# Substitutions at the interface between a minibinder and an ECF sigma factor

The target is an RNA polymerase sigma-70 factor of the ECF subfamily, from Bacteroidota. Its binding site is a helical surface on which a largely aromatic patch is bordered by amide and acidic side chains.

Target sequence: MKVEGIDNGSIENLVLRVKKSDQKAFNILFTELWDPMYSYACSILMNDSLAQDVVQDIWVDFWQRRQDLDVKFLKSYLYKSIRNKCYNHLRNQKFNKIQLEVAHTLSVASDVDQNDDVIELSTRINSVISHLPKRCQVIFRLSRINNIDNKEIAHKLDISQRSVENQISFALRQLRKELAVAKTLFFFL

Starting sequence of the 65-residue minibinder: PSDFEKLAIKLRRRFEKQFGEENLPRFDAMLEEVKSKEHPSEKKAVNALQLAYLFLVMKMRELQQ

Modelled complex:
Amino acid sequence: MKVEGIDNGSIENLVLRVKKSDQKAFNILFTELWDPMYSYACSILMNDSLAQDVVQDIWVDFWQRRQDLDVKFLKSYLYKSIRNKCYNHLRNQKFNKIQLEVAHTLSVASDVDQNDDVIELSTRINSVISHLPKRCQVIFRLSRINNIDNKEIAHKLDISQRSVENQISFALRQLRKELAVAKTLFFFL
Amino acid sequence: PSDFEKLAIKLRRRFEKQFGEENLPRFDAMLEEVKSKEHPSEKKAVNALQLAYLFLVMKMRELQQ
């Protein structure tokens, strides 16, 4: 997939300049790649703040290790780094197996290095969330974006903890269905 | 609030959590420097803040060693 405004040849040259501590080259790469990297991390984590943290840490690590790191294909390196950090974060947090399956599916899609496929899958995930019943959207956002436990959500909304659990499970099942469709489309391409 | 202001608030809270309240003057100085420059768009200003924050974090890590 073409990256508008910067091609792979230009990226390779910028990486060579970054290895020589050329901050201008680093700033160009950062500016061009931040948004798609952030969008990809958001699709895995479903948490804007965590996604920002992950992407920032990757760029810090890249700059700090620039002189010793043999990076021949920068985009593949960066997106693999996103997957690894996101997977480690999800395993160490209170996420369930369905959320890890979502992250795995997005990881497989990005292995073909097609940014358009990642953006399309992210759009489908956001569409699923926006089409959930309104109460379900509120509960899902409180749980996943605000990281509020089910007991507190139940208290805030004056409903049972079981009802909160059922709504979260429903949301995750809808996401899993959409990802199954995306896996099928990705497989045929 | 603007996307720039939202980002500044979020990064300030994160910086405090990671490096402590005593280091907030360093964040505030970085923020004022970013604000003092003219930016052709809000998207460019947001990008400048993210980049300035990245280098501040790297400086803080170096100082903690």
């Amino acid at each position: 997939m073409k990256v508008e405004g910067i091609d792979n040849g230009s990226i390779e040259n910028l990486v060579l300049r970054v290895k020589k501590s050329d901050q201008k080259a680093f700033n160009i790469l950062f500016t061009e790649l931040w948004d798609p990297m952030y969008s990809y991390a958001c699709s895995i984590l479903m948490n804007d703040s965590l996604a920002q943290d992950v992407v920032q840490d990757i760029w810090v690590d890249f700059w700090q290790r620039r002189q010793d790191l043999d990076v021949k294909f920068l985009k593949s390196y960066l997106y693999k780094s996103i997957r690894n950090k996101c997977y480690n974060h999800l395993r160490n947090q209170k996420f369930n197996k369905i959320q890890l399956e979502v992250a795995h599916t997005l990881s497989v899609a990005s292995d073909v290095d097609q940014n358009d496929d990642v953006i399309e899958l992210s759009t489908r995930i956001n569409s699923v969330i926006s089409h959930l019943p309104k109460r379900c959207q509120v509960i899902f956002r409180l749980s996943r974006i605000n990281n509020i436990d089910n007991k507190e959500i139940a208290h805030k909304l004056d409903i049972s903890q079981r009802s909160v659990e059922n709504q979260i499970s429903f949301a995750l099942r809808q996401l899993r269905k959409e990802l199954a469709v995306a896996k099928t489309l990705f497989f045929f391409l | 609030p603007s996307d720039f202001e939202k980002l500044a608030i979020k990064l300030r809270r994160r910086f405090e959590k990671q490096f402590g309240e005593e280091n907030l003057p360093r964040f505030d100085a970085m923020l004022e420097e970013v604000k003092s420059k003219e930016h052709p768009s809000e998207k460019k200003a947001v990008n400048a803040l993210q980049l300035a924050y990245l280098f501040l974090v790297m400086k803080m890590r170096e100082l903690q060693q």

All structures are computed models, and all binding outcomes are predicted from them rather than measured. Each round modifies the template, meaning the best design so far, and is compared with it. Residues belong to the binder unless marked as the target's.

## Helix 3 and the aromatic patch

Round 1 combines L51->W and V57->S on helix 3. L51 rests against target F26, N27 and F30, while V57 grazes target Q56. The pair is predicted to be damaging. The variant has no reliable modeled pose; tryptophan may be too bulky, but its effect cannot be separated from that of serine.

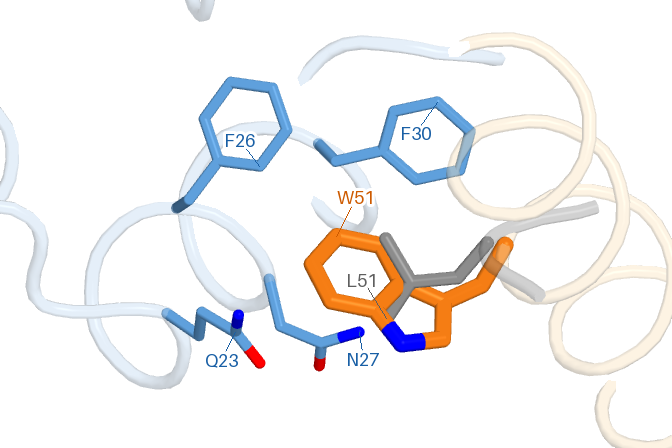
L51->W beside target Q23, F26, N27 and F30, with the old side chain in gray, the new one in orange and target residues in blue. Only one of the repeated predictions is pictured each time, with dashes for its possible hydrogen bonds; only those that persist from model to model count as bonds in the text.

Round 2 makes Q50->W, replacing a glutamine that lies against target F30 and W34. By the model, this variant is less likely to bind. Its placement is uncertain, but a rigid indole may fit poorly where a slender, flexible amide sits, even among aromatic neighbors.

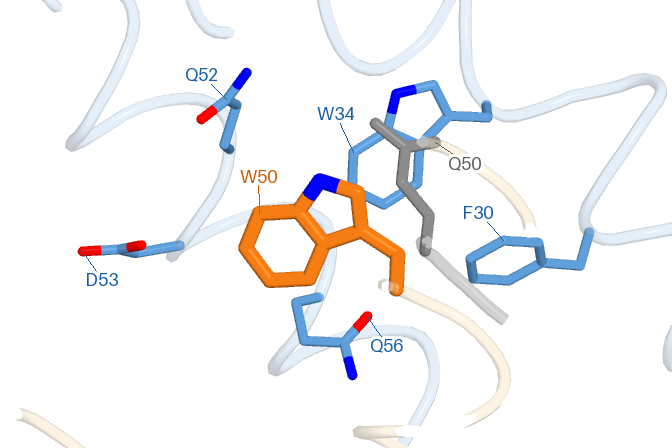
Q50->W with target F30, W34, Q52, D53 and Q56.

Round 3 pairs L7->E on helix 1 with M58->Q on helix 3. L7 only brushes target Q52, whereas M58 contacts target V60, W63 and Q64. Together the substitutions are predicted to destabilize the complex. No dependable pose emerges. A polar amide could be costly on this hydrophobic surface, although the new glutamate may also contribute.

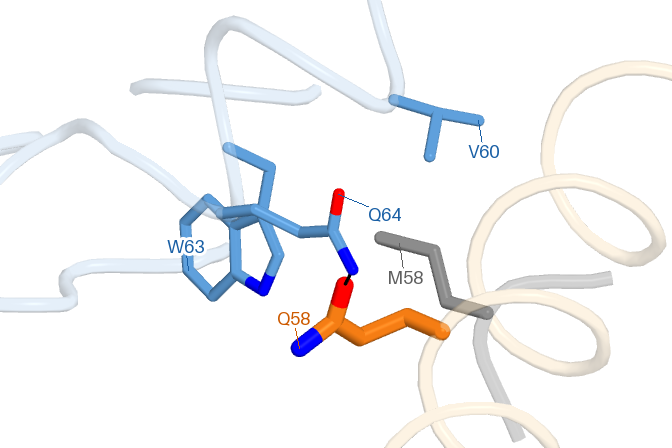
M58->Q with target V60, W63 and Q64.

Round 4 introduces L11->F and L54->F. L11, on helix 1, lightly touches target Q52, and L54 nestles among target F26, F30, W59 and V60. The predicted effect is damaging, so the starting design remains the template. The new contacts cannot be assigned with confidence, and crowding by either ring is possible.

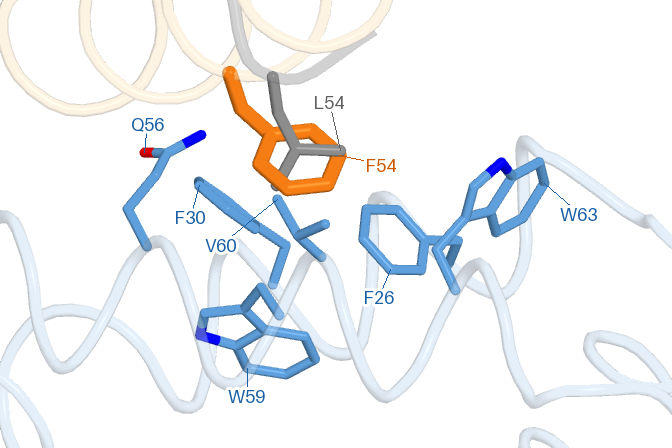
L54->F with target F26, F30, Q56, W59, V60 and W63.

Round 5 makes L54->V alone, shortening the side chain within the same hydrophobic cluster. This is predicted to stabilize the complex greatly, and the variant becomes the template. V54 contacts target F26, W59 and V60. On helix 1, K10 gains hydrogen bonds to target Q52 and the target S49 backbone, plus a salt bridge to target D53. Meanwhile, F55 loses contact with target W63, and M58 with target Q64. The smaller residue may let the whole binder seat better, consistent with the result for phenylalanine in round 4.

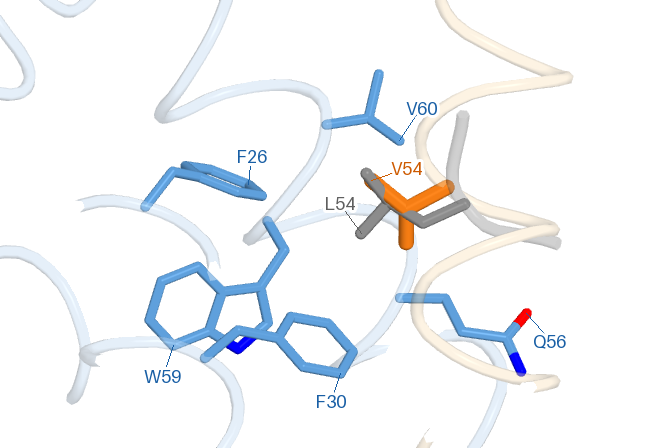
L54->V with target F26, F30, Q56, W59 and V60.

## Helix 1 and the far end of helix 3

Round 6 tests L11->P, at a leucine that now grazes target Q56. The model makes this variant far less likely to bind. P11 brushes target Q52, and K10 loses the bonds gained in round 5, although Q50 adds a hydrogen bond to target W34 and V54 meets target Q56. Proline lacks the backbone hydrogen-bond donor a helix needs, so it probably distorts helix 1 and displaces the neighboring lysine.

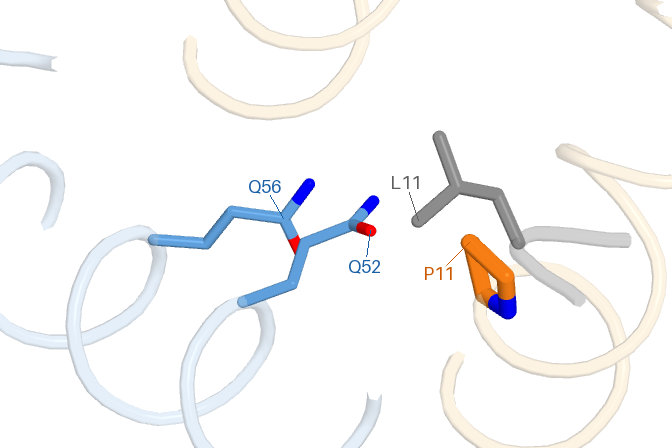
L11->P with target Q52 and Q56.

Round 7 makes M58->I where methionine lies against target V60 and W63. The substitution is predicted to be advantageous and is carried forward. I58 keeps the same partners, and F55 regains target W63. Isoleucine may preserve the hydrophobic contact while giving up less flexibility on binding.

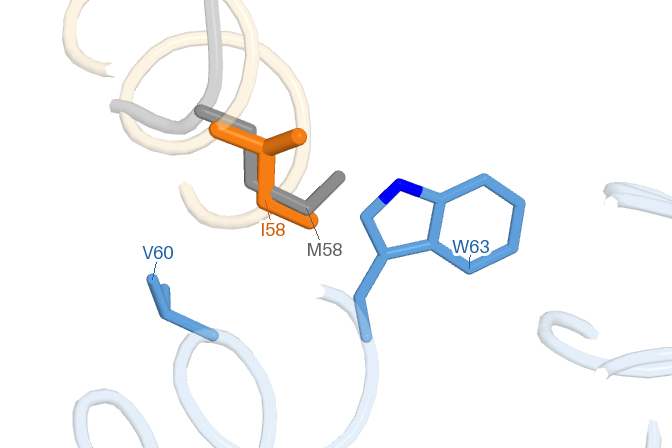
M58->I with target V60 and W63.

Round 8 examines K10->R. The lysine rests on target S49, hydrogen bonds to it and to target Q52, and forms a salt bridge with target D53. Arginine is predicted to be tolerated, and the template is unchanged. R10 engages the same residues and keeps the salt bridge, suggesting that either long cation serves.

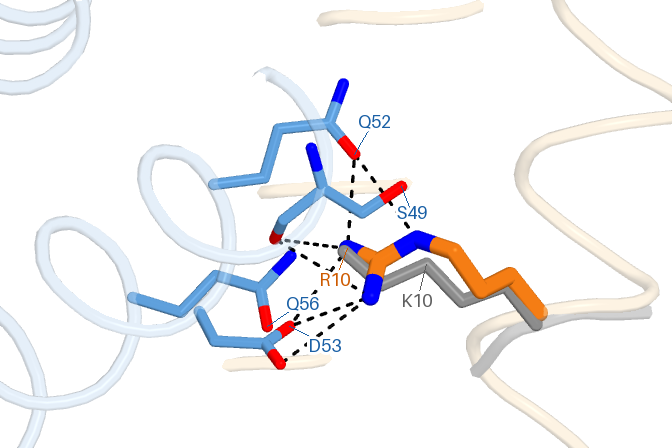
K10->R with target S49, Q52, D53 and Q56.

Round 9 uses K10->Q to remove the charge facing target S49, Q52 and D53. Binding becomes less likely, by the model. Q10 hydrogen bonds to each of them but cannot form the salt bridge. Taken with round 8, this implies that positive charge supplies something hydrogen bonds alone do not.

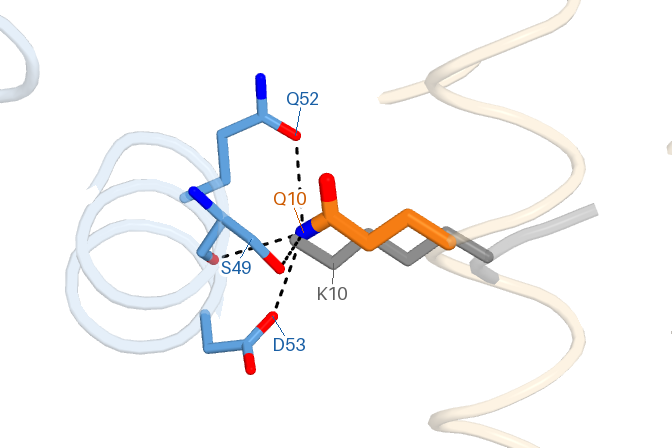
K10->Q with target S49, Q52 and D53.

Round 10 combines R14->Q and I58->R. R14, on helix 1, forms salt bridges with target D53 and D57 and a hydrogen bond with target Q56, while I58 covers target V60 and W63. The pair is predicted to be severely damaging. Q14 only skims target D53 and Q56, and R58 retains just target W63. Q50 shifts its hydrogen bond from target Q56 to target W34, and V54 loses target F30. Lost charge pairing and a charge on the hydrophobic patch may both contribute.

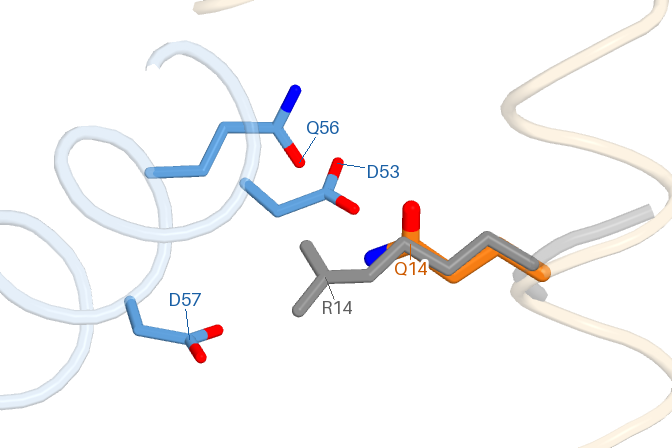
R14->Q in round 10, with target D53, Q56 and D57.

Round 11 repeats R14->Q, removing the same salt-bridging arginine, alongside R61->P. Late in helix 3, R61 lies on target V60, pairs with target D61 and hydrogen bonds to target Q64. The prediction is a destabilized complex. Q14 hydrogen bonds to target D53 and Q56, but P61 makes no lasting contact. Q50 gains a hydrogen bond to target Q52, and K10 no longer packs against target S49. The cost could reflect missing salt bridges, helix disruption or both.

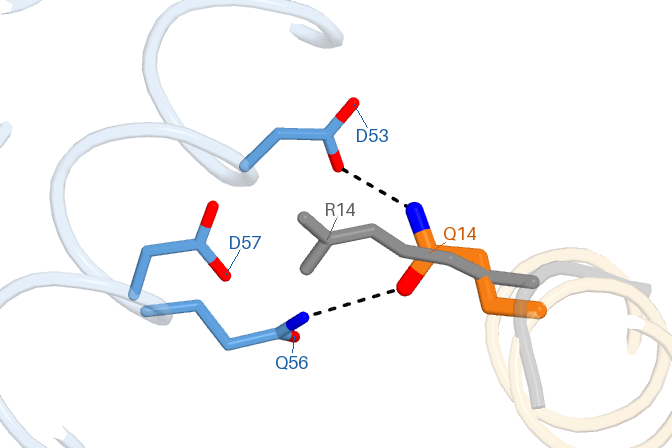
R14->Q in round 11, with target D53, Q56 and D57.

## Helix 3 along the edges of the patch

Round 12 joins K35->E, at a helix 2 position without persistent target contact, to R61->L, which replaces the arginine beside target V60, D61 and Q64. The pair is predicted to be neutral and is not retained. E35 makes no lasting contact either, and L61 only grazes target V60 and Q64. The salt bridge at position 61 therefore appears dispensable.

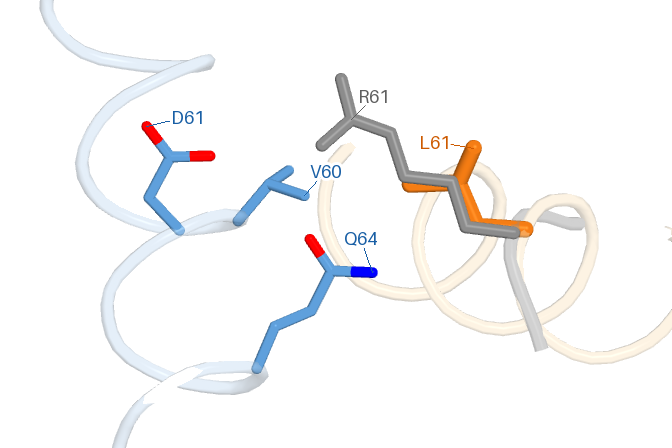
R61->L with target V60, D61 and Q64.

Round 13 makes L51->F, enlarging the residue that meets target F26, N27 and F30. By the model, the variant is about as likely to bind as the template, which keeps leucine. F51 contacts the same residues, so a phenyl ring seems to fit without adding anything.

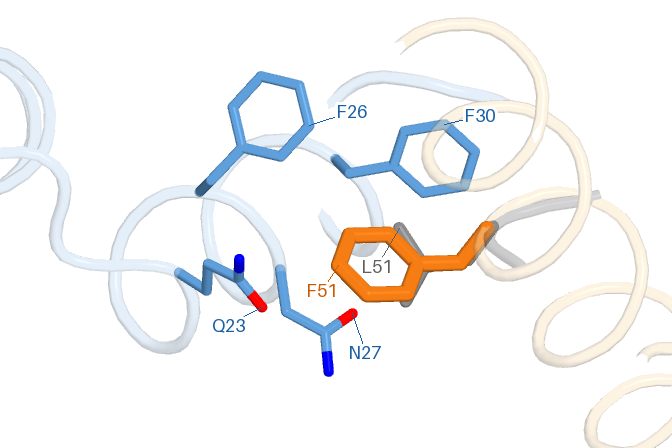
L51->F with target Q23, F26, N27 and F30.

Round 14 tests R61->Y, again replacing the partner of target V60, D61 and Q64. Predicted stability is essentially unchanged, and the template stands. Y61 lies against target V60 and Q64, while V54 loses target F30. This again suggests that position 61 needs no charge.

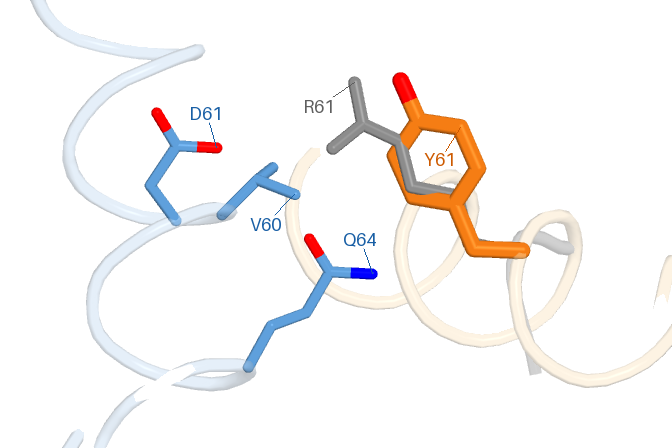
R61->Y with target V60, D61 and Q64.

Round 15 combines F55->N and R61->L. F55 contacts target Q23, F26 and W63, and R61 engages target V60, D61 and Q64. The pair is predicted to stabilize the complex, and both substitutions enter the template. N55 hydrogen bonds to target Q23 and N27, while L61 skims target V60 and Q64. New hydrogen bonds link N47 to target D35 and E62 to target W63. I58 reaches target F26 as L51 leaves it, and V54 loses target V60. Round 12 hints that asparagine matters more, perhaps by matching the neighboring target amides, but it is never tested alone.

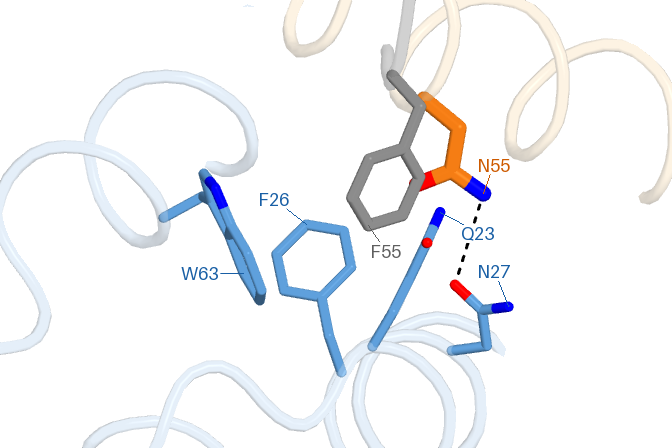
F55->N with target Q23, F26, N27 and W63.

## The whole interface

The best design overall comes from round 15 and carries L54->V, F55->N, M58->I and R61->L. By the model, it has a confidently placed interface and is far more likely to bind than the starting design.

Final sequence: PSDFEKLAIKLRRRFEKQFGEENLPRFDAMLEEVKSKEHPSEKKAVNALQLAYVNLVIKMLELQQ

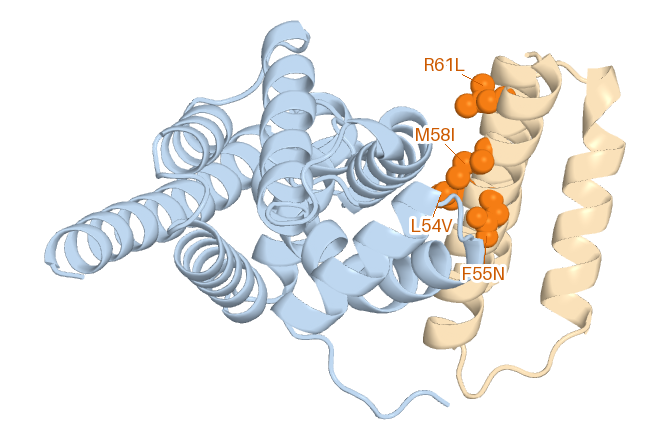
The final complex, with the target in pale blue, the binder in pale orange and side chains that differ from the start as orange spheres.

The predictions favor compact, branched hydrophobic residues over target F26, W59, V60 and W63: valine at binder position 54 above all, and isoleucine at 58. Near target F30, they accept leucine or phenylalanine at 51 and prefer glutamine to tryptophan at 50.

Around this patch, they favor complementary charges and hydrogen bonds. Position 10 suits lysine or arginine facing target D53. Arginine at 14, facing target D53 and D57, and asparagine at 55, facing target Q23 and N27, also appear favorable, though only paired substitutions support them. K43 and N47 engage target D35 but are never varied, and position 61 accepts arginine, leucine or tyrosine.

The predictions argue against proline at 11 and loss of charge at 10. With less certainty, because the substitutions come in pairs, they also disfavor proline at 61, tryptophan at 51, phenylalanine at 54, and polar or charged residues at 58.